# Substitutions in a minibinder against a bacterial P-II family nitrogen regulator

The target was a bacterial P-II family nitrogen regulator.

Target sequence: MYLLILVLEQNSLLPEILEKLLEAGVTGTTVLNSVGMGRLLAQYGKDSPVGQVVKEKLRKGNYTNKTLFAVIRSEEILDRAVDTINELVGDLEKPDTGIMFTIKLDRAFGLI

Starting binder sequence: SPNRIANAIAAMAQQIAYEIEEGEPYSLEQLRQIIFVNRVLIEAVEEGNIEVSDEPGNGNGSFTKAELLALLREALEKAEEKAERLSQ

In silico complex, binder last:
Amino acid sequence: MYLLILVLEQNSLLPEILEKLLEAGVTGTTVLNSVGMGRLLAQYGKDSPVGQVVKEKLRKGNYTNKTLFAVIRSEEILDRAVDTINELVGDLEKPDTGIMFTIKLDRAFGLI
Amino acid sequence: SPNRIANAIAAMAQQIAYEIEEGEPYSLEQLRQIIFVNRVLIEAVEEGNIEVSDEPGNGNGSFTKAELLALLREALEKAEEKAERLSQ
Repeated sequence: MYLLILVLEQNSLLPEILEKLLEAGVTGTTVLNSVGMGRLLAQYGKDSPVGQVVKEKLRKGNYTNKTLFAVIRSEEILDRAVDTINELVGDLEKPDTGIMFTIKLDRAFGLI
Repeated sequence: SPNRIANAIAAMAQQIAYEIEEGEPYSLEQLRQIIFVNRVLIEAVEEGNIEVSDEPGNGNGSFTKAELLALLREALEKAEEKAERLSQ
């Protein structure tokens, strides 16, 4: 089991990243200031409370750091998630992009 | 890259603590995830699995191990207190 942490300095891609993480099989994701990831991605649309908040911040040009963290069950899902994020964000080593890192968990317990 | 990871963790912990103090309406599910992640990160920092600069912070967001742990523990405590209130 793995913890994925993604910090974005430019967060215009966040809705698409959340969509792609769900397609990769990631559940149990949290974005600071958001509802649980699974419910958010299952309810794509203008009318979701989180979707409207994200849309308004983007429309106003309010760029802040956003932090996403996800608990990922398998290495195969993690590899898909990392590959998808890299495709969308590009080279995270560029200035003013962000950072992604992972931590291997020795064992899983409880629902996260 | 070690400084970037430590700085990202510190920024996340500060943001969590600030948002909880300001009344951000995190759900119980979100708070449980925040609690879990902060516990994982505290253990990783304590065990040396996250490399942290030995130099004192002096501009540009460098953090000592002790400073990083203090930020993580503050965020954890605030999230635990709020989760307990919501679970009643």

Every structure described here was computed, and every gain, loss or lack of effect was a prediction rather than a measurement.

## Ala11→Gly and Leu71→Tyr

In the starting binder, neither Ala11 in helix 1 nor Leu71 in helix 3 made steady contact with the target. The double mutant scored above that design and became the parent. Gly11 lightly touched target Gly38 and Leu41, Tyr71 had no steady partner, and binder Glu74 gained a salt bridge to target Lys46. Removing a methyl group may have let helix 1 approach more closely, although this mutant could not separate the two substitutions.

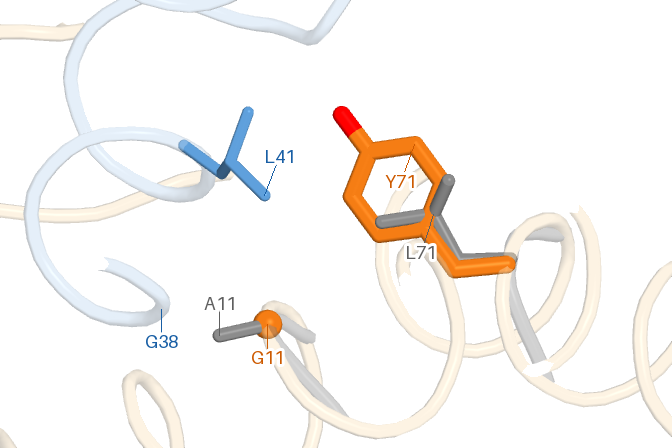
Ala11→Gly and Leu71→Tyr with target Gly38 and Leu41, the old binder laid onto the new pose, with old side chains gray, new ones orange and target residues blue. Here and below, any dashes link polar atoms that lie close in one sampled model; the text counts only contacts that most of the models share.

## Ile34→Leu and Phe36→Trp

In binder helix 2, Ile34 rested on target Leu32, and Phe36 on target Val71 and Leu105. Predicted binding was reduced, and the parent was kept. Both replacements preserved those contacts, and Trp36 also reached target Leu111 and hydrogen-bonded to the backbone of target Phe109. However, the binder shifted, losing contacts with target Leu41, Ala42 and Lys46. Accommodating the larger ring or the differently branched leucine may have cost more than the additions supplied.

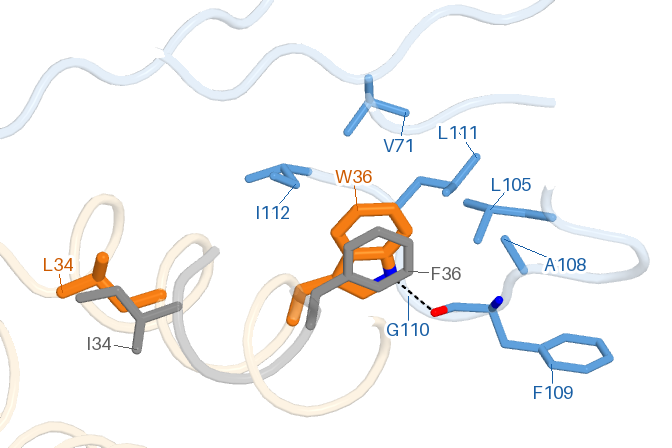
Phe36→Trp and Ile34→Leu, with target Val71, Leu105, Phe109 and Leu111.

## Tyr18→Gln and Leu41→Met

Binder Tyr18, in helix 1, lay against target Lys55 and Leu58 and hydrogen-bonded to the Lys55 backbone, while binder Leu41, in helix 2, contacted target Ile5. The mutant scored below the parent and was dropped. Gln18 retained only Leu58, and Met41 merely grazed target Ile5 and Ile103. Either the loss of the broad aromatic ring or looser packing by the flexible methionine could explain the decline.

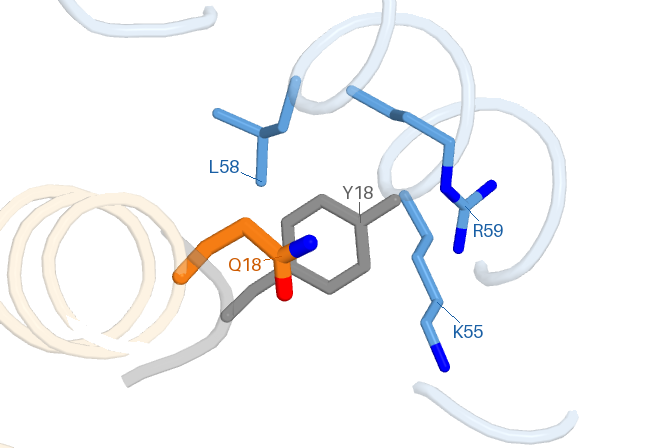
Tyr18→Gln beside target Lys55, Leu58 and Arg59.

## Gln30→Lys

Gln30, in binder helix 2, made only glancing contact with target Thr30, Val31 and Leu32. Lysine left predicted binding essentially unchanged and was not adopted. It leaned on Leu32 and formed a hydrogen bond to the Val31 backbone, but the cost of ordering and partly desolvating a long, charged side chain may have cancelled the benefit.

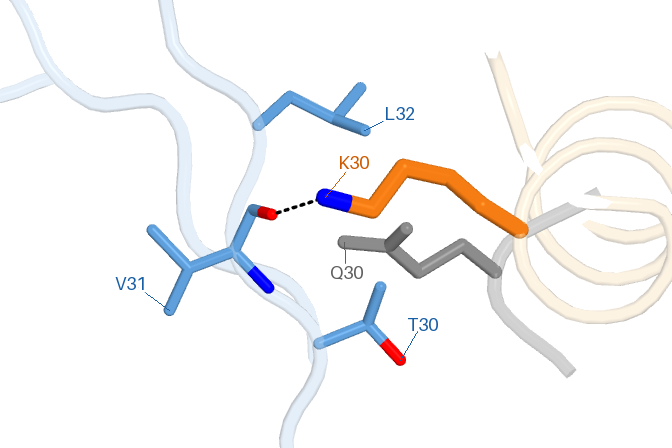
Gln30→Lys beside target Thr30, Val31 and Leu32.

## Gly11→Ser and Tyr26→Phe

Binder Gly11 sat close to target Gly38 and Leu41, and Tyr26, in a binder loop, contacted target Leu32. Together the substitutions were predicted to impair binding, so neither was kept. Phe26 still met Leu32, but Ser11 had no steady contact. The pose moved, separating binder Gln14 from target Leu41 and binder Tyr18 from its packing against target Lys55 and Leu58. These losses along helix 1 suggested crowding at position 11, without excluding a role for the missing tyrosine hydroxyl.

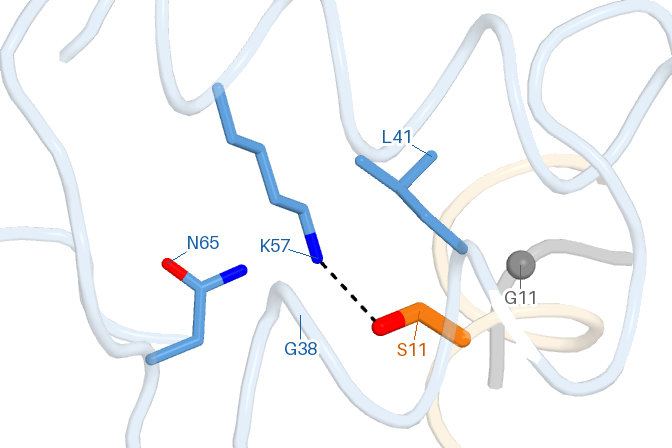
Gly11→Ser with target Gly38, Leu41, Lys57 and Asn65.

## Ile16→Leu and Val37→Leu

Ile16 in binder helix 1 touched target Leu32, and Val37 in helix 2 touched target Leu3 and Phe69. The mutant scored about level with the parent, which was retained. Leu16 only brushed Leu32. Leu37 kept Phe69 and exchanged Leu3 for target Ile5, which binder Leu41 no longer reached. Hydrophobic packing on the target's strands thus seemed to have been redistributed with little net gain.

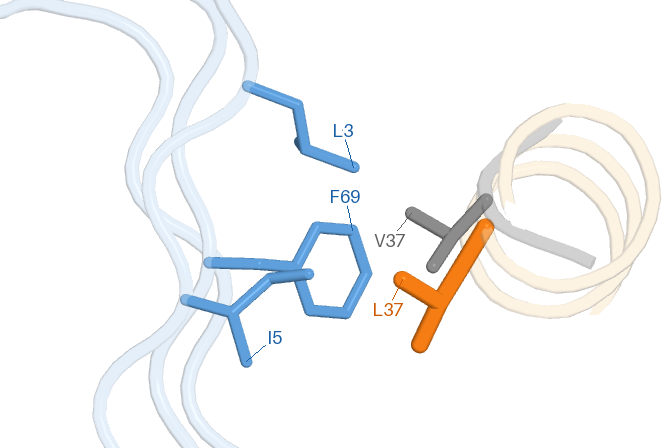
Val37→Leu against target Leu3, Ile5 and Phe69.

## Phe36→His and Ala44→His

Along binder helix 2, Phe36 covered target Val71 and Leu105, and Ala44 met target Ile103. Predicted binding was greatly reduced, and the mutant was discarded. His36 left the phenylalanine's partners for target Leu111, while His44 stayed on Ile103. Binder Arg4 lost its hydrogen bond to the target Leu92 backbone and its salt bridge to target Glu93, and binder Ile34 lost target Leu32. Polar imidazole rings probably suited this nonpolar surface poorly, though neither histidine was tested alone.

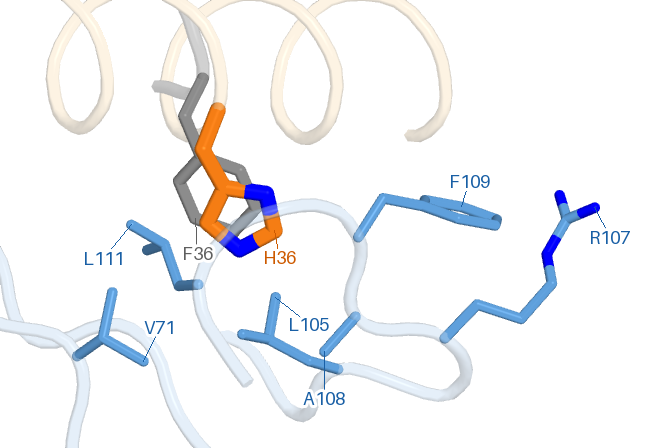
Phe36→His with target Val71, Leu105, Phe109 and Leu111.

## Gly11→Ala

This substitution restored the binder's original alanine where glycine had skimmed target Gly38 and Leu41. The mutant scored below the parent, so glycine stayed. Ala11 made no steady contact with the target. Because binder Tyr71 was still present, the comparison isolated a benefit from glycine itself. As with serine, the likely problem was that even a small side chain hindered close approach, outweighing alanine's greater tendency to form a helix.

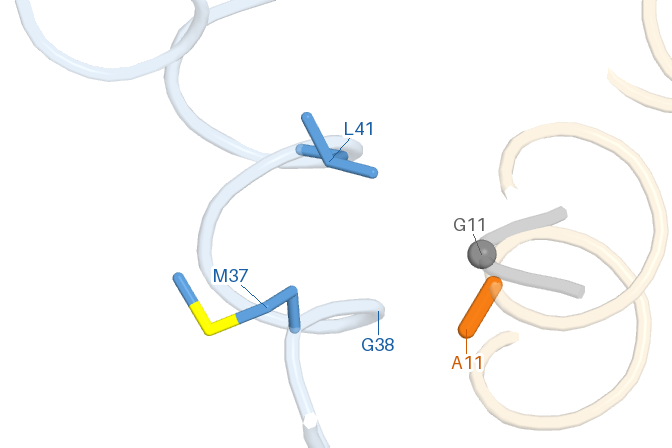
Gly11→Ala beside target Met37, Gly38 and Leu41.

## Ile34→Phe and Asn60→Gly

Binder Ile34 lay on target Leu32, while Asn60, in a binder loop, just reached target Gln43. The pair was predicted to impair binding and was not carried forward. Phe34 spanned target Leu32 and Phe69, and Gly60 grazed target Ala42. The binder also moved, breaking the salt bridges from its Arg4 and Glu74 to target Glu93 and Lys46, respectively. The bulkier ring or the more flexible loop may have caused that displacement.

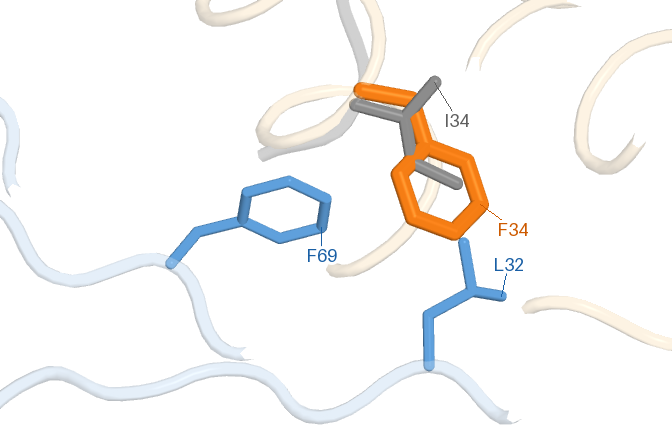
Ile34→Phe against target Leu32 and Phe69.

## Val40→Ser

Val40, in binder helix 2, nestled among target Leu3, Ile103 and Leu105. With serine, predicted binding was reduced, and valine was retained. Ser40 kept only a faint contact with Leu105. Elsewhere, binder Tyr18 and Gln33 gained hydrogen bonds to the target backbone, but packing against target Thr30 and Leu32 was lost. A small polar side chain probably left the hydrophobic patch poorly covered.

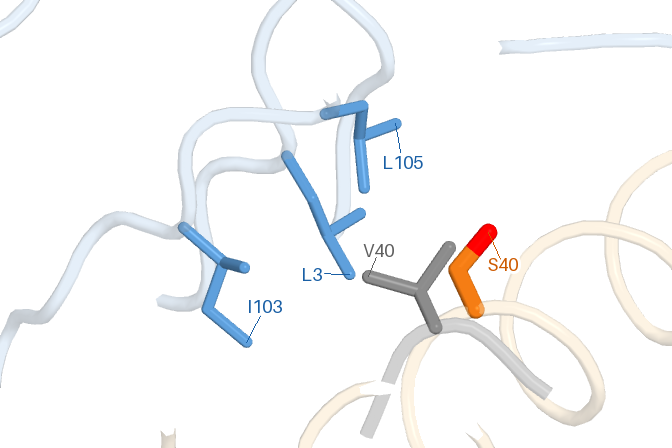
Val40→Ser among target Leu3, Ile103 and Leu105.

## Phe36→Tyr and Gly61→Leu

Binder Phe36 contacted target Val71 and Leu105, and Gly61, in a binder loop, brushed target Gln43. Predicted binding was about the same, leaving the parent in place. Tyr36 held Val71, Leu61 found no steady partner, and binder Ser62 gained contact with Gln43 and a hydrogen bond to the target Ala42 backbone. Tyrosine may have been tolerated because it preserved the six-membered ring, although the loop's gains could have masked a cost.

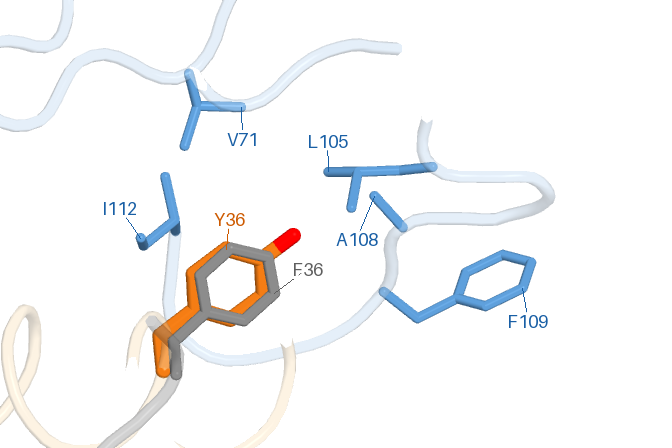
Phe36→Tyr with target Val71, Leu105, Phe109 and Ile112.

## Ala8→Ser and Ala10→Lys

In binder helix 1, Ala8 met target Ile99, and Ala10 made marginal contact with target Ala42. The mutant scored on a par with the parent and was not kept. Ser8 preserved the Ile99 contact, while Lys10 lay against Ala42 and hydrogen-bonded to its backbone. As at binder position 30, a new hydrogen bond from lysine came without a net advantage, perhaps because it replaced similar bonds to water.

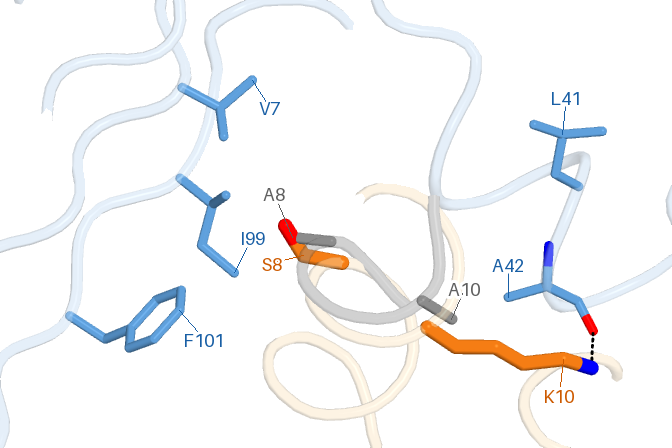
Ala8→Ser and Ala10→Lys with target Val7, Ala42, Ile99 and Phe101.

## Gln15→Val

Gln15, in binder helix 1, contacted target Ser34 and hydrogen-bonded to the backbone of target Val35. Predicted binding was improved, and this mutant became the parent. Val15 fitted among target Asn33, Ser34, Val35, Leu58 and Tyr63. The pose shifted, bringing binder Asn7 onto target Met37 and Gly38 and binder Ala8 onto target Val7, while contacts with target Leu41, Ala42 and Lys46 were lost. The compact nonpolar side chain may have filled this site better, though the gain could also have come from the wider repositioning.

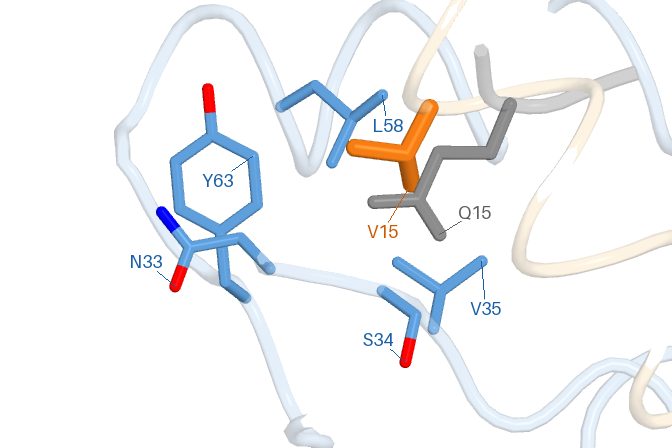
Gln15→Val among target Asn33, Ser34, Val35, Leu58 and Tyr63.

## Asn7→Ile

In the new parent, Asn7 of helix 1 rested against target Met37 and Gly38. The isoleucine mutant scored below it and was set aside. Ile7 contacted target Met37 and Leu41, but binder Ile5, Ala8 and Phe63 lost target Ile99, Val7 and Met37, respectively. Branching close to the backbone may have disturbed neighbouring packing enough to outweigh the added hydrophobic surface.

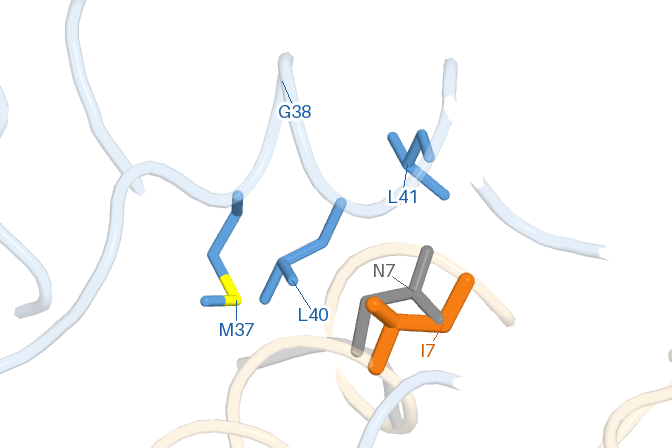
Asn7→Ile beside target Met37, Gly38, Leu40 and Leu41.

## Val15→Gln and Glu67→Gln

Binder Val15 touched target Asn33 through Val35, Leu58 and Tyr63, whereas Glu67, in binder helix 3, had no steady target contact. Predicted binding was roughly unchanged, and the parent kept both residues. Gln15 recovered its hydrogen bond to the Val35 backbone and met target Val54, while Gln67 remained unengaged. The binder moved again, its Asn7 trading target Met37 and Gly38 for Ala42. The contacts did not explain why undoing the valine substitution carried no clear penalty. Gln67 may have compensated, or valine's advantage may have been less secure than it first appeared.

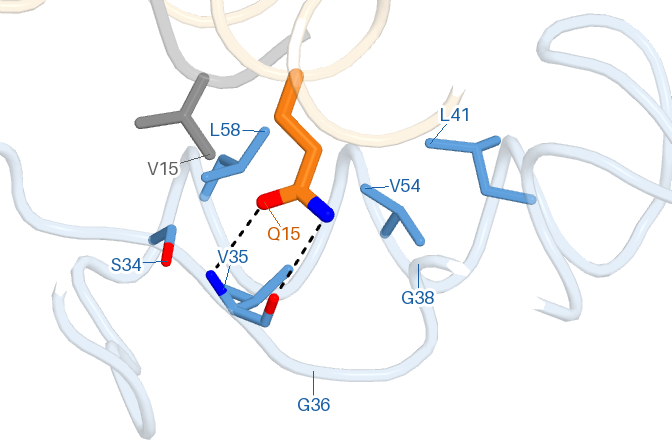
Val15→Gln with target Ser34, Val35, Val54 and Leu58.

## Gln33→Glu and Asn58→Pro

Gln33, in binder helix 2, lay against target Thr30 and Phe69 and hydrogen-bonded to Thr30. Asn58, in a binder loop, grazed target Lys46. The substitutions had no clear effect on predicted binding and were not adopted. Glu33 reproduced the glutamine's contacts, probably because it has a similar shape and can also accept a hydrogen bond. Pro58 had no steady partner, but there had been little contact to lose.

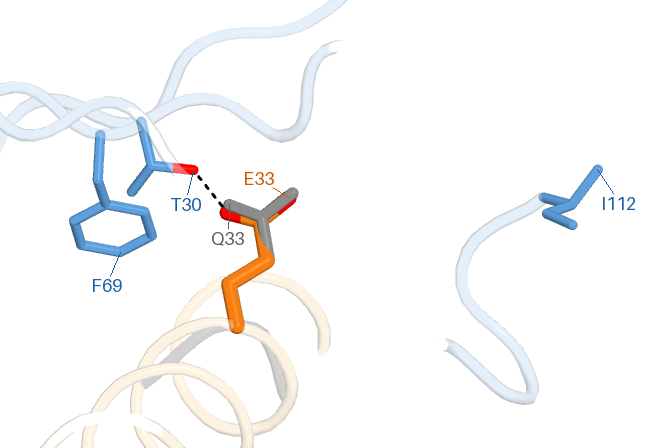
Gln33→Glu with target Thr30, Phe69 and Ile112.

## Ala10→Asn and Glu19→Arg

On binder helix 1, Ala10 lightly touched target Met37, and Glu19 both leaned on and hydrogen-bonded to target Tyr63. This mutant scored below the parent and was dropped. Asn10 met target Ala42, while Arg19 kept both interactions with Tyr63 and added packing and a backbone hydrogen bond at target Asn33. Yet the pose changed, pulling binder Ile5 off target Ile99 and binder Asn7 off target Met37 and Gly38. The same losses had been tolerated in the Val15→Gln double mutant, so contacts alone did not account for the decline.

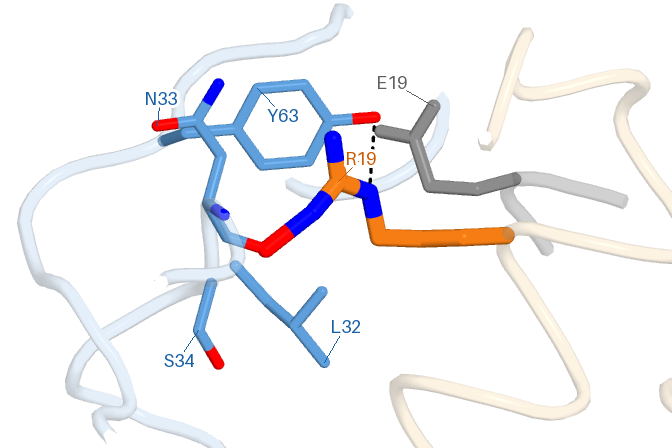
Glu19→Arg beside target Leu32, Asn33, Ser34 and Tyr63.

## Met12→Leu and Gln14→Val

In binder helix 1, Met12 contacted target Thr67, and Gln14 contacted target Met37. The pair was predicted to improve binding, and both substitutions were kept. Leu12 reached target Leu32 and Ser34 as well as Thr67, and Val14 settled against target Val54. Binder Gly11 gained a backbone-to-backbone hydrogen bond with target Val35, although binder Ile16 and Leu41 lost target Leu32 and Ile5, respectively. The branched nonpolar side chains may have seated the helix more snugly, but their contributions were not separated.

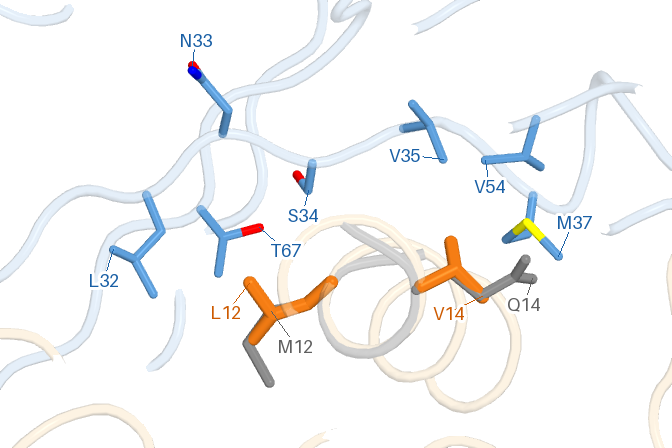
Met12→Leu and Gln14→Val with target Leu32, Ser34, Val35, Met37, Val54 and Thr67.

## Ala11→Gly, Met12→Leu, Gln14→Val, Gln15→Val and Leu71→Tyr together

The best design carried these five substitutions. It scored far above the starting binder, and its interface was predicted with confidence.

Final binder sequence: SPNRIANAIAGLAVVIAYEIEEGEPYSLEQLRQIIFVNRVLIEAVEEGNIEVSDEPGNGNGSFTKAELLAYLREALEKAEEKAERLSQ

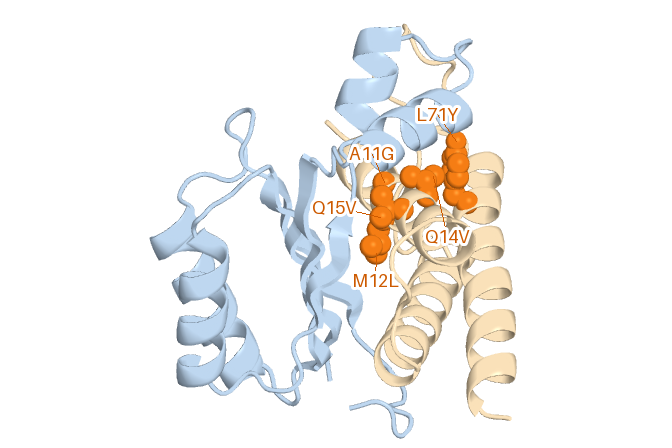
The whole final complex, with the target pale blue, the binder pale orange and side chains that differ from the start as orange spheres.

The predictions favored a closely seated binder helix 1, with glycine at position 11 and compact nonpolar side chains around it: Leu12 against the target's strands, Val14 against target Val54 and, less certainly, Val15 beside target Leu58 and Tyr63. Binder Ile5 and Ile9 covered target Phe101. Side chains with polar groups flanked this stretch: binder Arg4 paired with target Glu93, Asn7 met target Met37 and Gly38, Tyr18 and Glu22 engaged target Lys55, and Glu19 bonded to target Tyr63.

On binder helix 2, the predictions favored hydrophobic coverage of the target's strands. Val40, against target Leu3, Ile103 and Leu105, had the most direct support. Binder Ile34, Phe36, Val37 and Ala44 completed that face against target Leu32, Val71, Phe69 and Ile103, respectively, with tyrosine at 36 and leucine at 37 apparently tolerated.

Single substitutions argued against alanine at binder position 11, isoleucine at 7 and serine at 40. Paired ones cast suspicion on histidines at 36 and 44, larger rings at 34 or 36, and replacement of Tyr18 or Glu19. Extra side-chain hydrogen bonds were an unreliable guide, and predicted binding improved in mutants that put smaller, nonpolar residues in the middle of helix 1.